Mutating a minibinder against an Oscillospiraceae UPF0102 protein

The surface this binder covers is one face of a helix and the loops beside it, a mix of nonpolar and charged side chains on the UPF0102 protein SAMN05216343_10914 from Oscillospiraceae. All structures here are modelled, so every effect on binding is a prediction rather than a measurement.

Target sequence: MSARDLGNRGEAETANYLRRRGYTLLASQWRCRFGELDLVAQDPAGTLCFVEVKLRSGTEYGLPREFVGVRKQERLRAAAACYLSTHQLDSPCRFDVAEVYTDEKHSVVRLEYLENAFE

Starting minibinder, 75 residues: MVETVKGNIESVKIFIKYSDGIEKRHYAFILEELEEFLEEVKNGTNPKARELHRMFNLLVPFLYRQFLKEQRRKQ

In silico complex, binder last:
Amino acid sequence: MSARDLGNRGEAETANYLRRRGYTLLASQWRCRFGELDLVAQDPAGTLCFVEVKLRSGTEYGLPREFVGVRKQERLRAAAACYLSTHQLDSPCRFDVAEVYTDEKHSVVRLEYLENAFE
Amino acid sequence: MVETVKGNIESVKIFIKYSDGIEKRHYAFILEELEEFLEEVKNGTNPKARELHRMFNLLVPFLYRQFLKEQRRKQ
């Protein structure tokens, strides 16, 4: 299974997780000059959520989280602003991280969802 | 196109001058991207220059409205 296939599965699992919790999915793999937004969703209260999907191995469960680096955060903030301006939105927004854990057979064994992972 | 990109650059420089902290860093990142885009326009090295120009022309006015909100909160 390729790295691309694993990434797509991680995003699909995250999308399912969000739908079950009443989120509306607005976009996936949305690109602009600043990079790519993995998922764009809206929670039931109307907040726009820019969701970064991170794949982790099951052996990493319980170990310290890898933070989204400062430069990546800058790119994601810029991409989010680009999304908002392009779609003429002035909604409140936040940045979330979905940590998707897979086993040796690349099955998803756990998903941890981190609201407001950074500003 | 060059002239409007330069205009956007000057606007973002103003946002930087009167911002602090995270907001200042955000605007500084946008400025870096605009300056890179200006060079791409001058050199003709971006086949999607027209699309990107439109994107910046939407983004900078949006950033200006956000900037004004930030300044009012400081008062």

The binder's second and third helices lie against the target helix from Glu74 to Ser85 and reach the target's loop residues Arg33, Phe34 and Asp90. Each step mutates the parent sequence, meaning the best binder design up to that point.

With tyrosine in place of Phe62, does the binder hold the target better or worse than the starting design does? Better, by prediction, and the mutation enters the parent sequence. Either ring rests against target Ala81, Leu84 and Ser85 from the third helix. Binder Leu58 now meets target Ser85, while binder His26 and Phe56 lose touch with target Ala78 and Arg33, respectively. The added hydroxyl may suit the polar edge of this patch, though no new hydrogen bond appears.

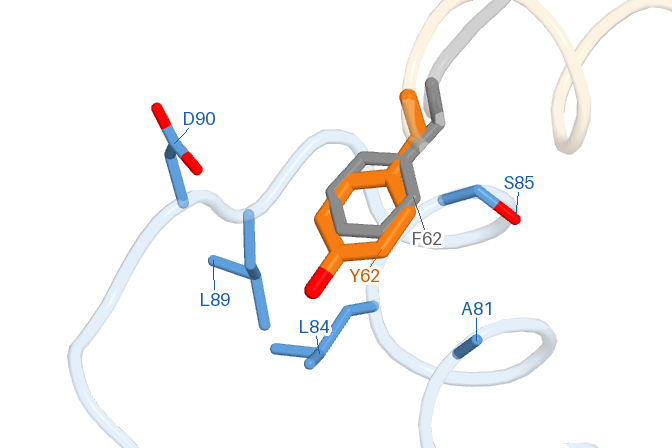
Tyrosine (orange) in place of Phe62 (gray), with target Ala81, Leu84, Ser85, Leu89 and Asp90 in blue. Each close-up shows one of several predicted models, with close polar atoms joined by dashes; a bond that most other predictions lack is treated as absent in the text.

If asparagine in place of His26 were adopted, would it be worth keeping? Not especially; predicted binding barely changes, and histidine stays. On the second helix, histidine leans on target Arg77, whereas asparagine hydrogen-bonds to it. One modest interaction seems to replace another.

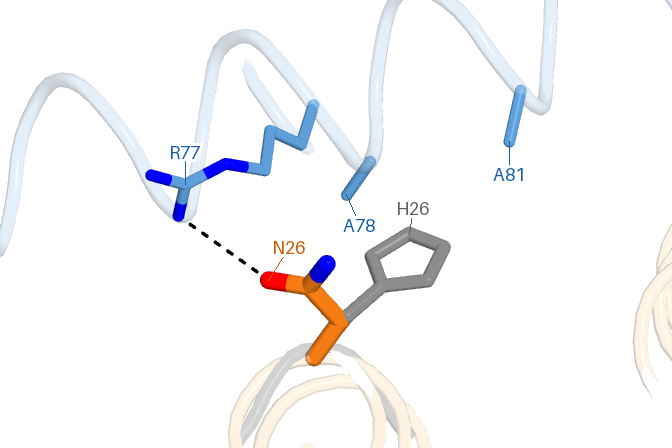
Asparagine in place of His26, with target Arg77, Ala78 and Ala81.

Is binding enhanced by arginine in place of both Ile22 and Leu58? No, it is predicted to be greatly diminished. In the parent sequence, Ile22 touches target Arg77 and Glu119, and Leu58 touches target Ser85. The variant has no reliable placement on the target. Repulsion from target Arg77 could contribute, but neither mutation can be blamed alone.

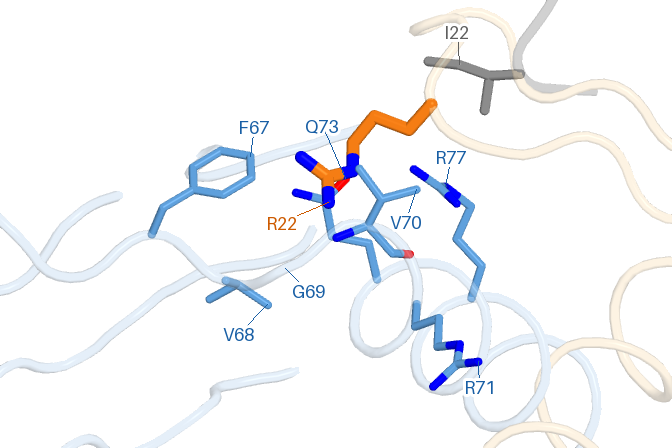
Arginine in place of Ile22, overlaid on the parent's pose near target Arg71, Gln73 and Arg77.

Would histidine in place of Phe29 leave the binder binding any differently from the parent sequence? Yes, far more weakly in the prediction. Phe29 reaches from the second helix to target Phe34, Arg75 and Ala78, and with histidine the modelled complex becomes uncertain. A smaller, more polar ring probably fills this site poorly.

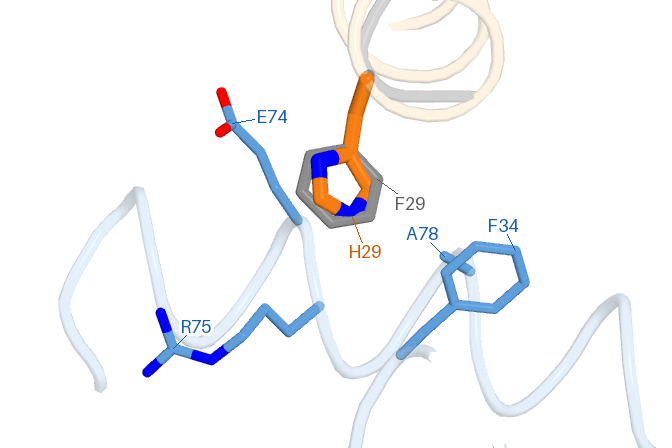
Histidine in place of Phe29, overlaid on the parent's pose with target Phe34, Glu74, Arg75 and Ala78.

Briefly, what do glycine in place of Arg25 and threonine in place of Phe29 do to binding? They are predicted to impair it severely, leaving no dependable arrangement of the two proteins. Arg25 only grazes target Glu74, but glycine can destabilize a helix, and threonine lacks the ring that meets target Phe34. Either mutation could be responsible.

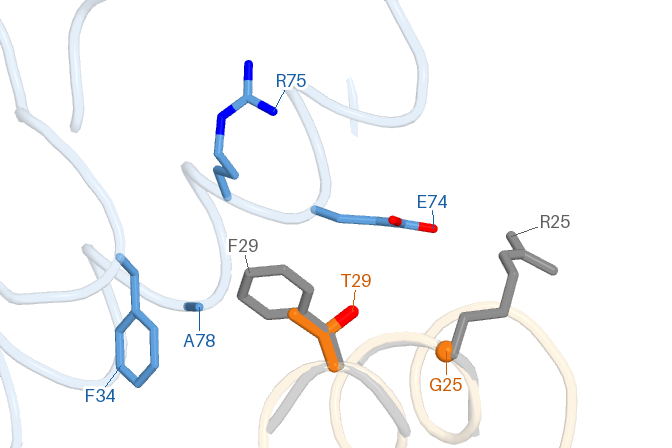
Threonine in place of Phe29 and glycine in place of Arg25, overlaid on the parent's pose with target Phe34, Glu74, Arg75 and Ala78.

Does tryptophan in place of Asn46 leave the binder gripping the target better or worse? Far worse, as computed. This loop asparagine just brushes target Arg33, and tryptophan makes no lasting target contact. Binder Phe56 comes away from target Phe34, and binder Leu58 from target Ser85. The bulky ring may shift the third helix, though the contacts hardly explain so large a loss.

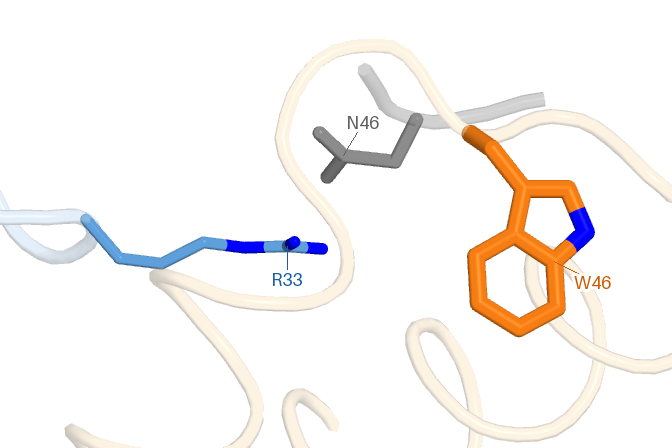
Tryptophan in place of Asn46, with target Arg33.

Would aspartate in place of Glu33 be worth keeping? No, predicted binding declines sharply. From the second helix, Glu33 forms a salt bridge with target Arg33 and lies against target Phe34. With aspartate, the binder's position is unresolved. The charge is the same but the side chain is one carbon shorter, which suggests that reach matters.

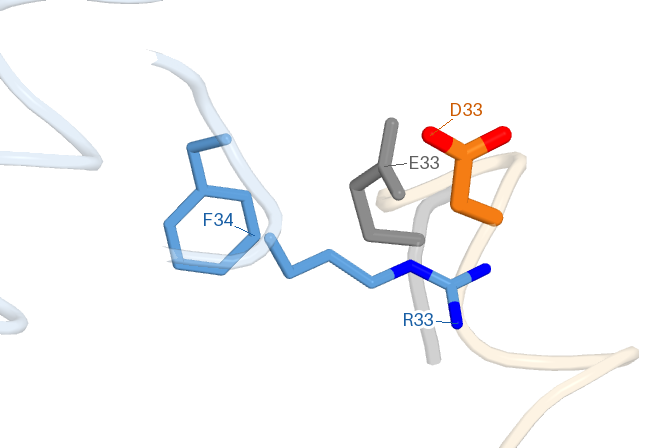
Aspartate in place of Glu33, overlaid on the parent's pose with target Arg33 and Phe34.

Is binding enhanced by glutamate in place of Leu59? No, it is expected to be much diminished, and no convincing complex emerges. Leu59, on the third helix, covers target Phe34 and Ala81. Burying a charge against these nonpolar residues would probably strip away its water with little in return.

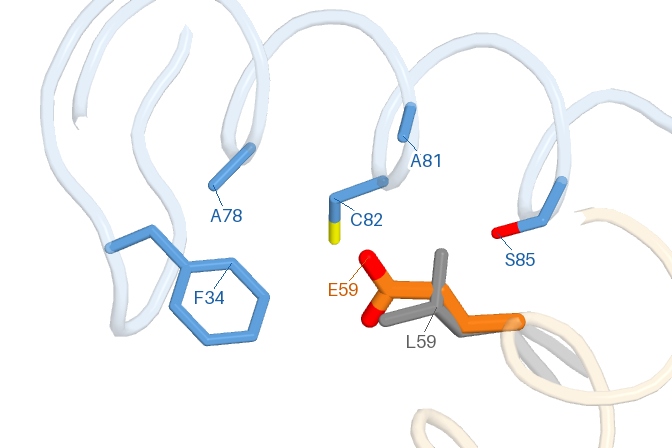
Glutamate in place of Leu59, with target Phe34, Ala78, Ala81, Cys82 and Ser85.

Would glutamate in place of Val2, with phenylalanine in place of Tyr62, change how the binder binds? Yes, it is predicted to bind more weakly. Position 2, in the first helix, has no stable target contact either way. Phenylalanine keeps tyrosine's partners, but binder Leu58 loses target Ser85. This agrees with the first step, although the glutamate may also contribute.

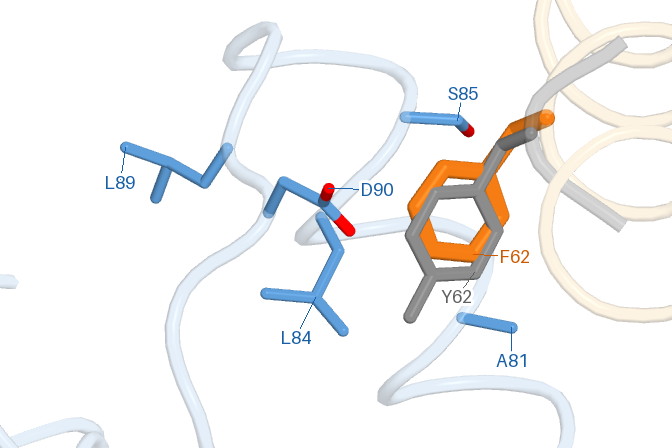
Phenylalanine in place of Tyr62, with target Ala81, Leu84 and Ser85.

In short, how do alanine in place of Glu23 and glutamate in place of Arg50 affect binding? They improve it in the prediction, and both join the parent sequence. Neither position holds on to the target before or after, so contacts do not explain the gain. Alanine might steady the second helix, or glutamate on the third might improve the charge balance, but their effects cannot be separated.

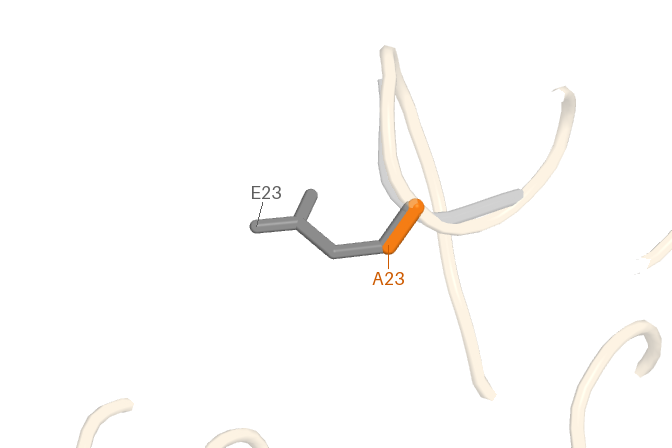
Alanine in place of Glu23, with no target residue near enough to be drawn.

With arginine in place of Tyr62, does the variant bind the target better or worse than the parent sequence? Much worse, by prediction. Arginine still touches target Leu84 and Ser85 but not Ala81, and binder Gln66 and Lys69 lose their hydrogen bond and salt bridge to target Asp90. New contacts from binder His26 to target Ala78 and binder Leu59 to target Ser85 do not compensate. The ring may help seat this end of the third helix.

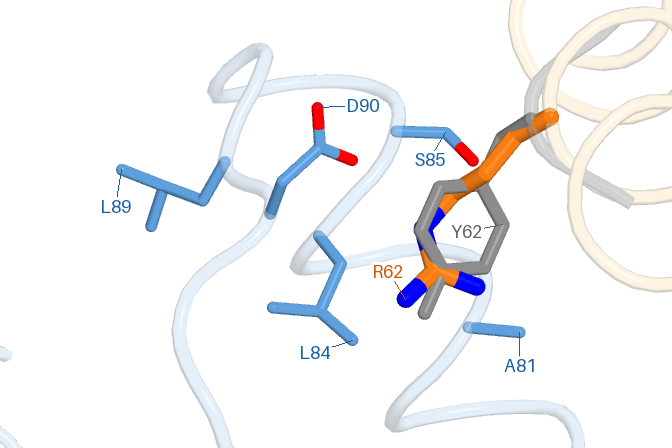
Arginine in place of Tyr62, with target Ala81, Leu84, Ser85 and Asp90.

If glutamate in place of Leu59 were adopted in the current parent sequence, would it be worth keeping? No, computed binding again falls steeply. The leucine against target Phe34 and Ala81 is gone, and the binder cannot be placed reliably. The mutations at binder positions 23 and 50 apparently do not offset a charge here.

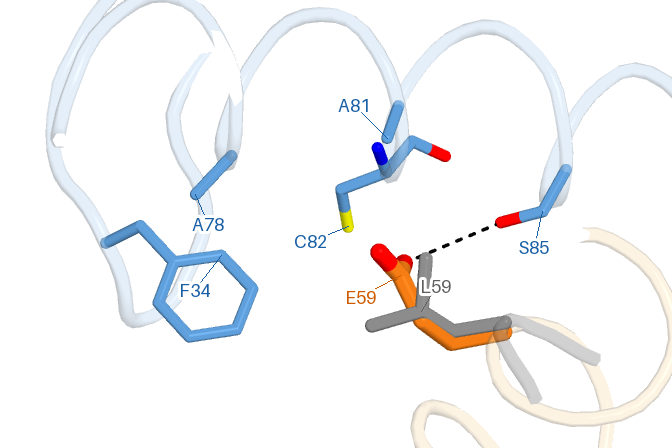
Glutamate in place of Leu59, beside target Phe34, Ala81 and Cys82.

Is binding enhanced by tyrosine in place of Glu40 together with histidine in place of Lys69? No, it is predicted to be essentially unaltered, and neither is kept. Glu40's salt bridge to target Arg33 and Lys69's to target Asp90 disappear, and neither replacement makes steady contact. Binder Arg65 now pairs with target Asp90, which may cushion the loss.

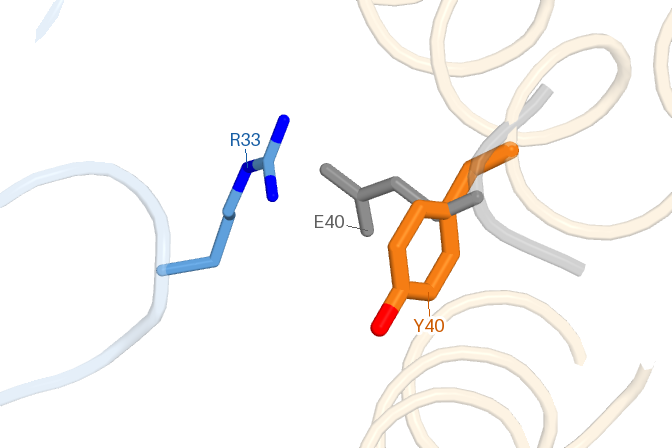
Tyrosine in place of Glu40, with target Arg33.

Would arginine in place of Ile30 leave the binder binding any differently? Yes, far more weakly as modelled, with no trustworthy bound position. Ile30 sits on the second helix against target Phe34 and Ala78, where a long, charged side chain probably fits badly.

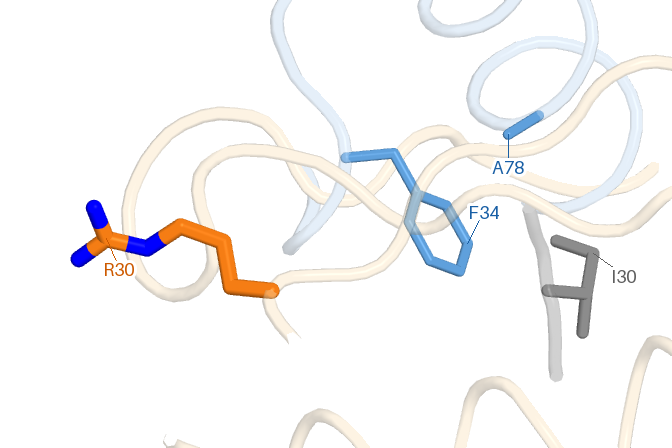
Arginine in place of Ile30, overlaid on the parent's pose with target Phe34 and Ala78.

Briefly, what does proline in place of Tyr62 do to binding? It is expected to impair it greatly, and the complex is left ill-defined. Proline removes the aromatic ring covering target Ala81, Leu84 and Ser85. It also cannot donate a backbone hydrogen bond, so it may kink the third helix.

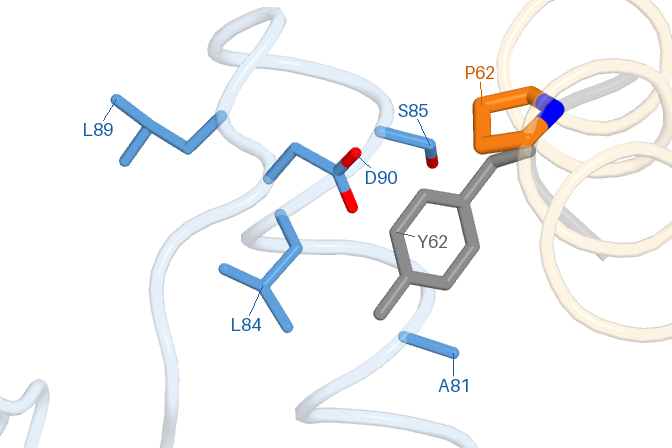
Proline in place of Tyr62, overlaid on the parent's pose with target Ala81, Leu84 and Ser85.

Does glutamine in place of Glu33 leave the binder holding the target better or worse? Neither; predicted binding looks about equal, and glutamate stays. Glutamine still lies against target Phe34, and a hydrogen bond replaces the salt bridge to target Arg33. Set beside the aspartate result, this suggests that length matters more than charge here.

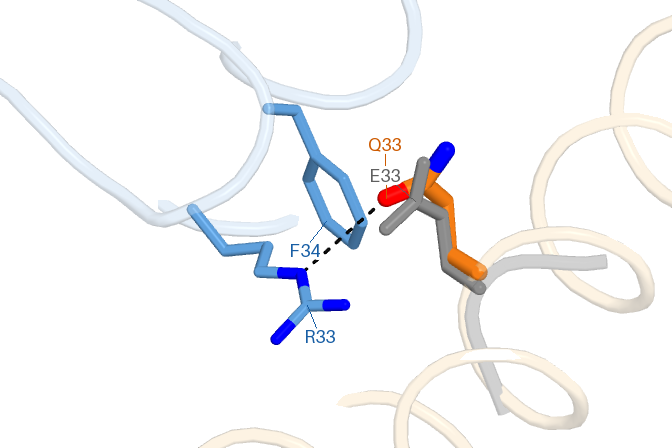
Glutamine in place of Glu33, with target Arg33 and Phe34.

Would leucine in place of Phe37 and phenylalanine in place of Leu58 be worth keeping? No, predicted binding declines heavily. Position 37 loses its faint touch on target Arg33, while position 58 still meets target Ser85. Binder Phe29, Ile30 and Glu40 lose their links to target Arg75, Ala78 and Arg33, respectively. The second helix may have shifted, through either mutation or both.

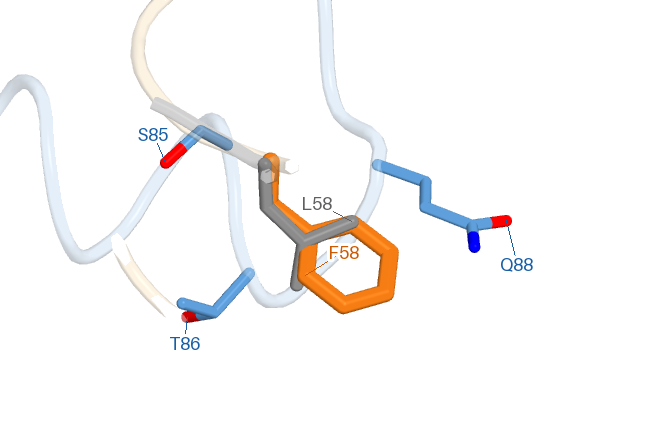
Phenylalanine in place of Leu58, with target Ser85, Thr86 and Gln88.

Is binding enhanced by aspartate in place of Leu52? Yes, it is predicted to be enhanced, and the mutation is kept. Leucine, on the third helix, simply rests against target Arg33, whereas aspartate keeps that contact and adds a salt bridge. Binder Phe37 and Phe56 also settle against this arginine, while binder Glu36 gives up its bridge to it. A negative charge probably complements the arginine better from this position.

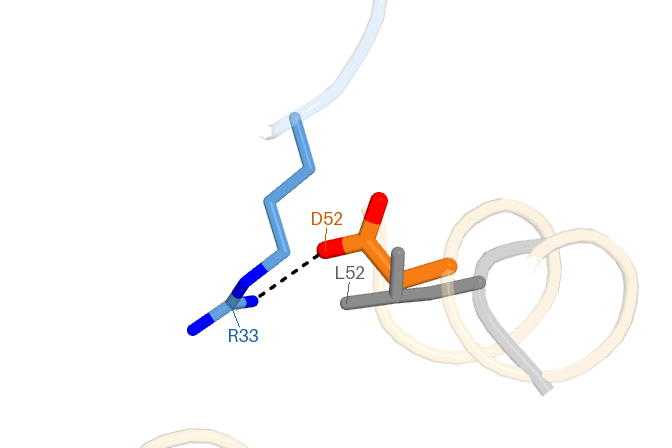
Aspartate in place of Leu52, with target Arg33.

The best design overall carries alanine in place of Glu23, glutamate in place of Arg50, aspartate in place of Leu52 and tyrosine in place of Phe62. It is predicted to bind far better than the start, and its interface is modelled with confidence.

Final sequence: MVETVKGNIESVKIFIKYSDGIAKRHYAFILEELEEFLEEVKNGTNPKAEEDHRMFNLLVPYLYRQFLKEQRRKQ

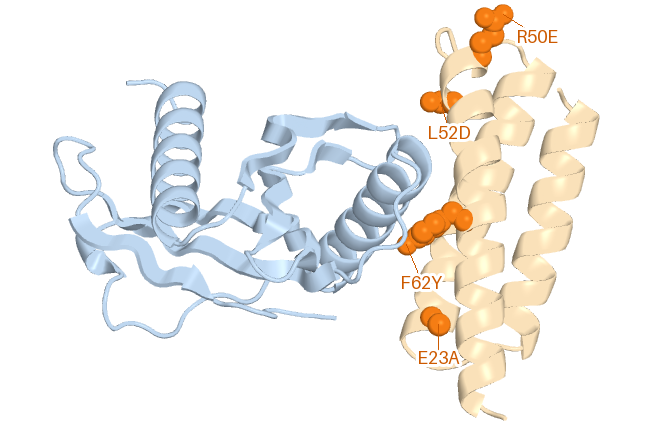
The whole final complex, with the target pale blue, the binder pale orange and the side chains that differ from the start as orange spheres.

What, then, does this target want from a binder? The predictions favor a nonpolar core of binder Phe29, Ile30 and Leu59 over target Phe34, Ala78 and Ala81, with an aromatic ring at binder position 62, preferably tyrosine, against target Ala81, Leu84 and Ser85. Around target Arg33, they favor aspartate at binder position 52 and the reach of glutamate or glutamine at binder position 33. Away from the interface, binder Ala23 and Glu50 are favored as a pair. Binder position 26 accepts asparagine, and the salt bridges from binder Glu40 and Lys69 appear replaceable.

The predictions argue against smaller polar residues at binder position 29, charges at 30, 59 or 62, aspartate at 33, proline at 62 and tryptophan at 46. Binder Leu58 also calls for caution, although its replacements fare badly only in steps that include a second mutation, so its own role remains uncertain.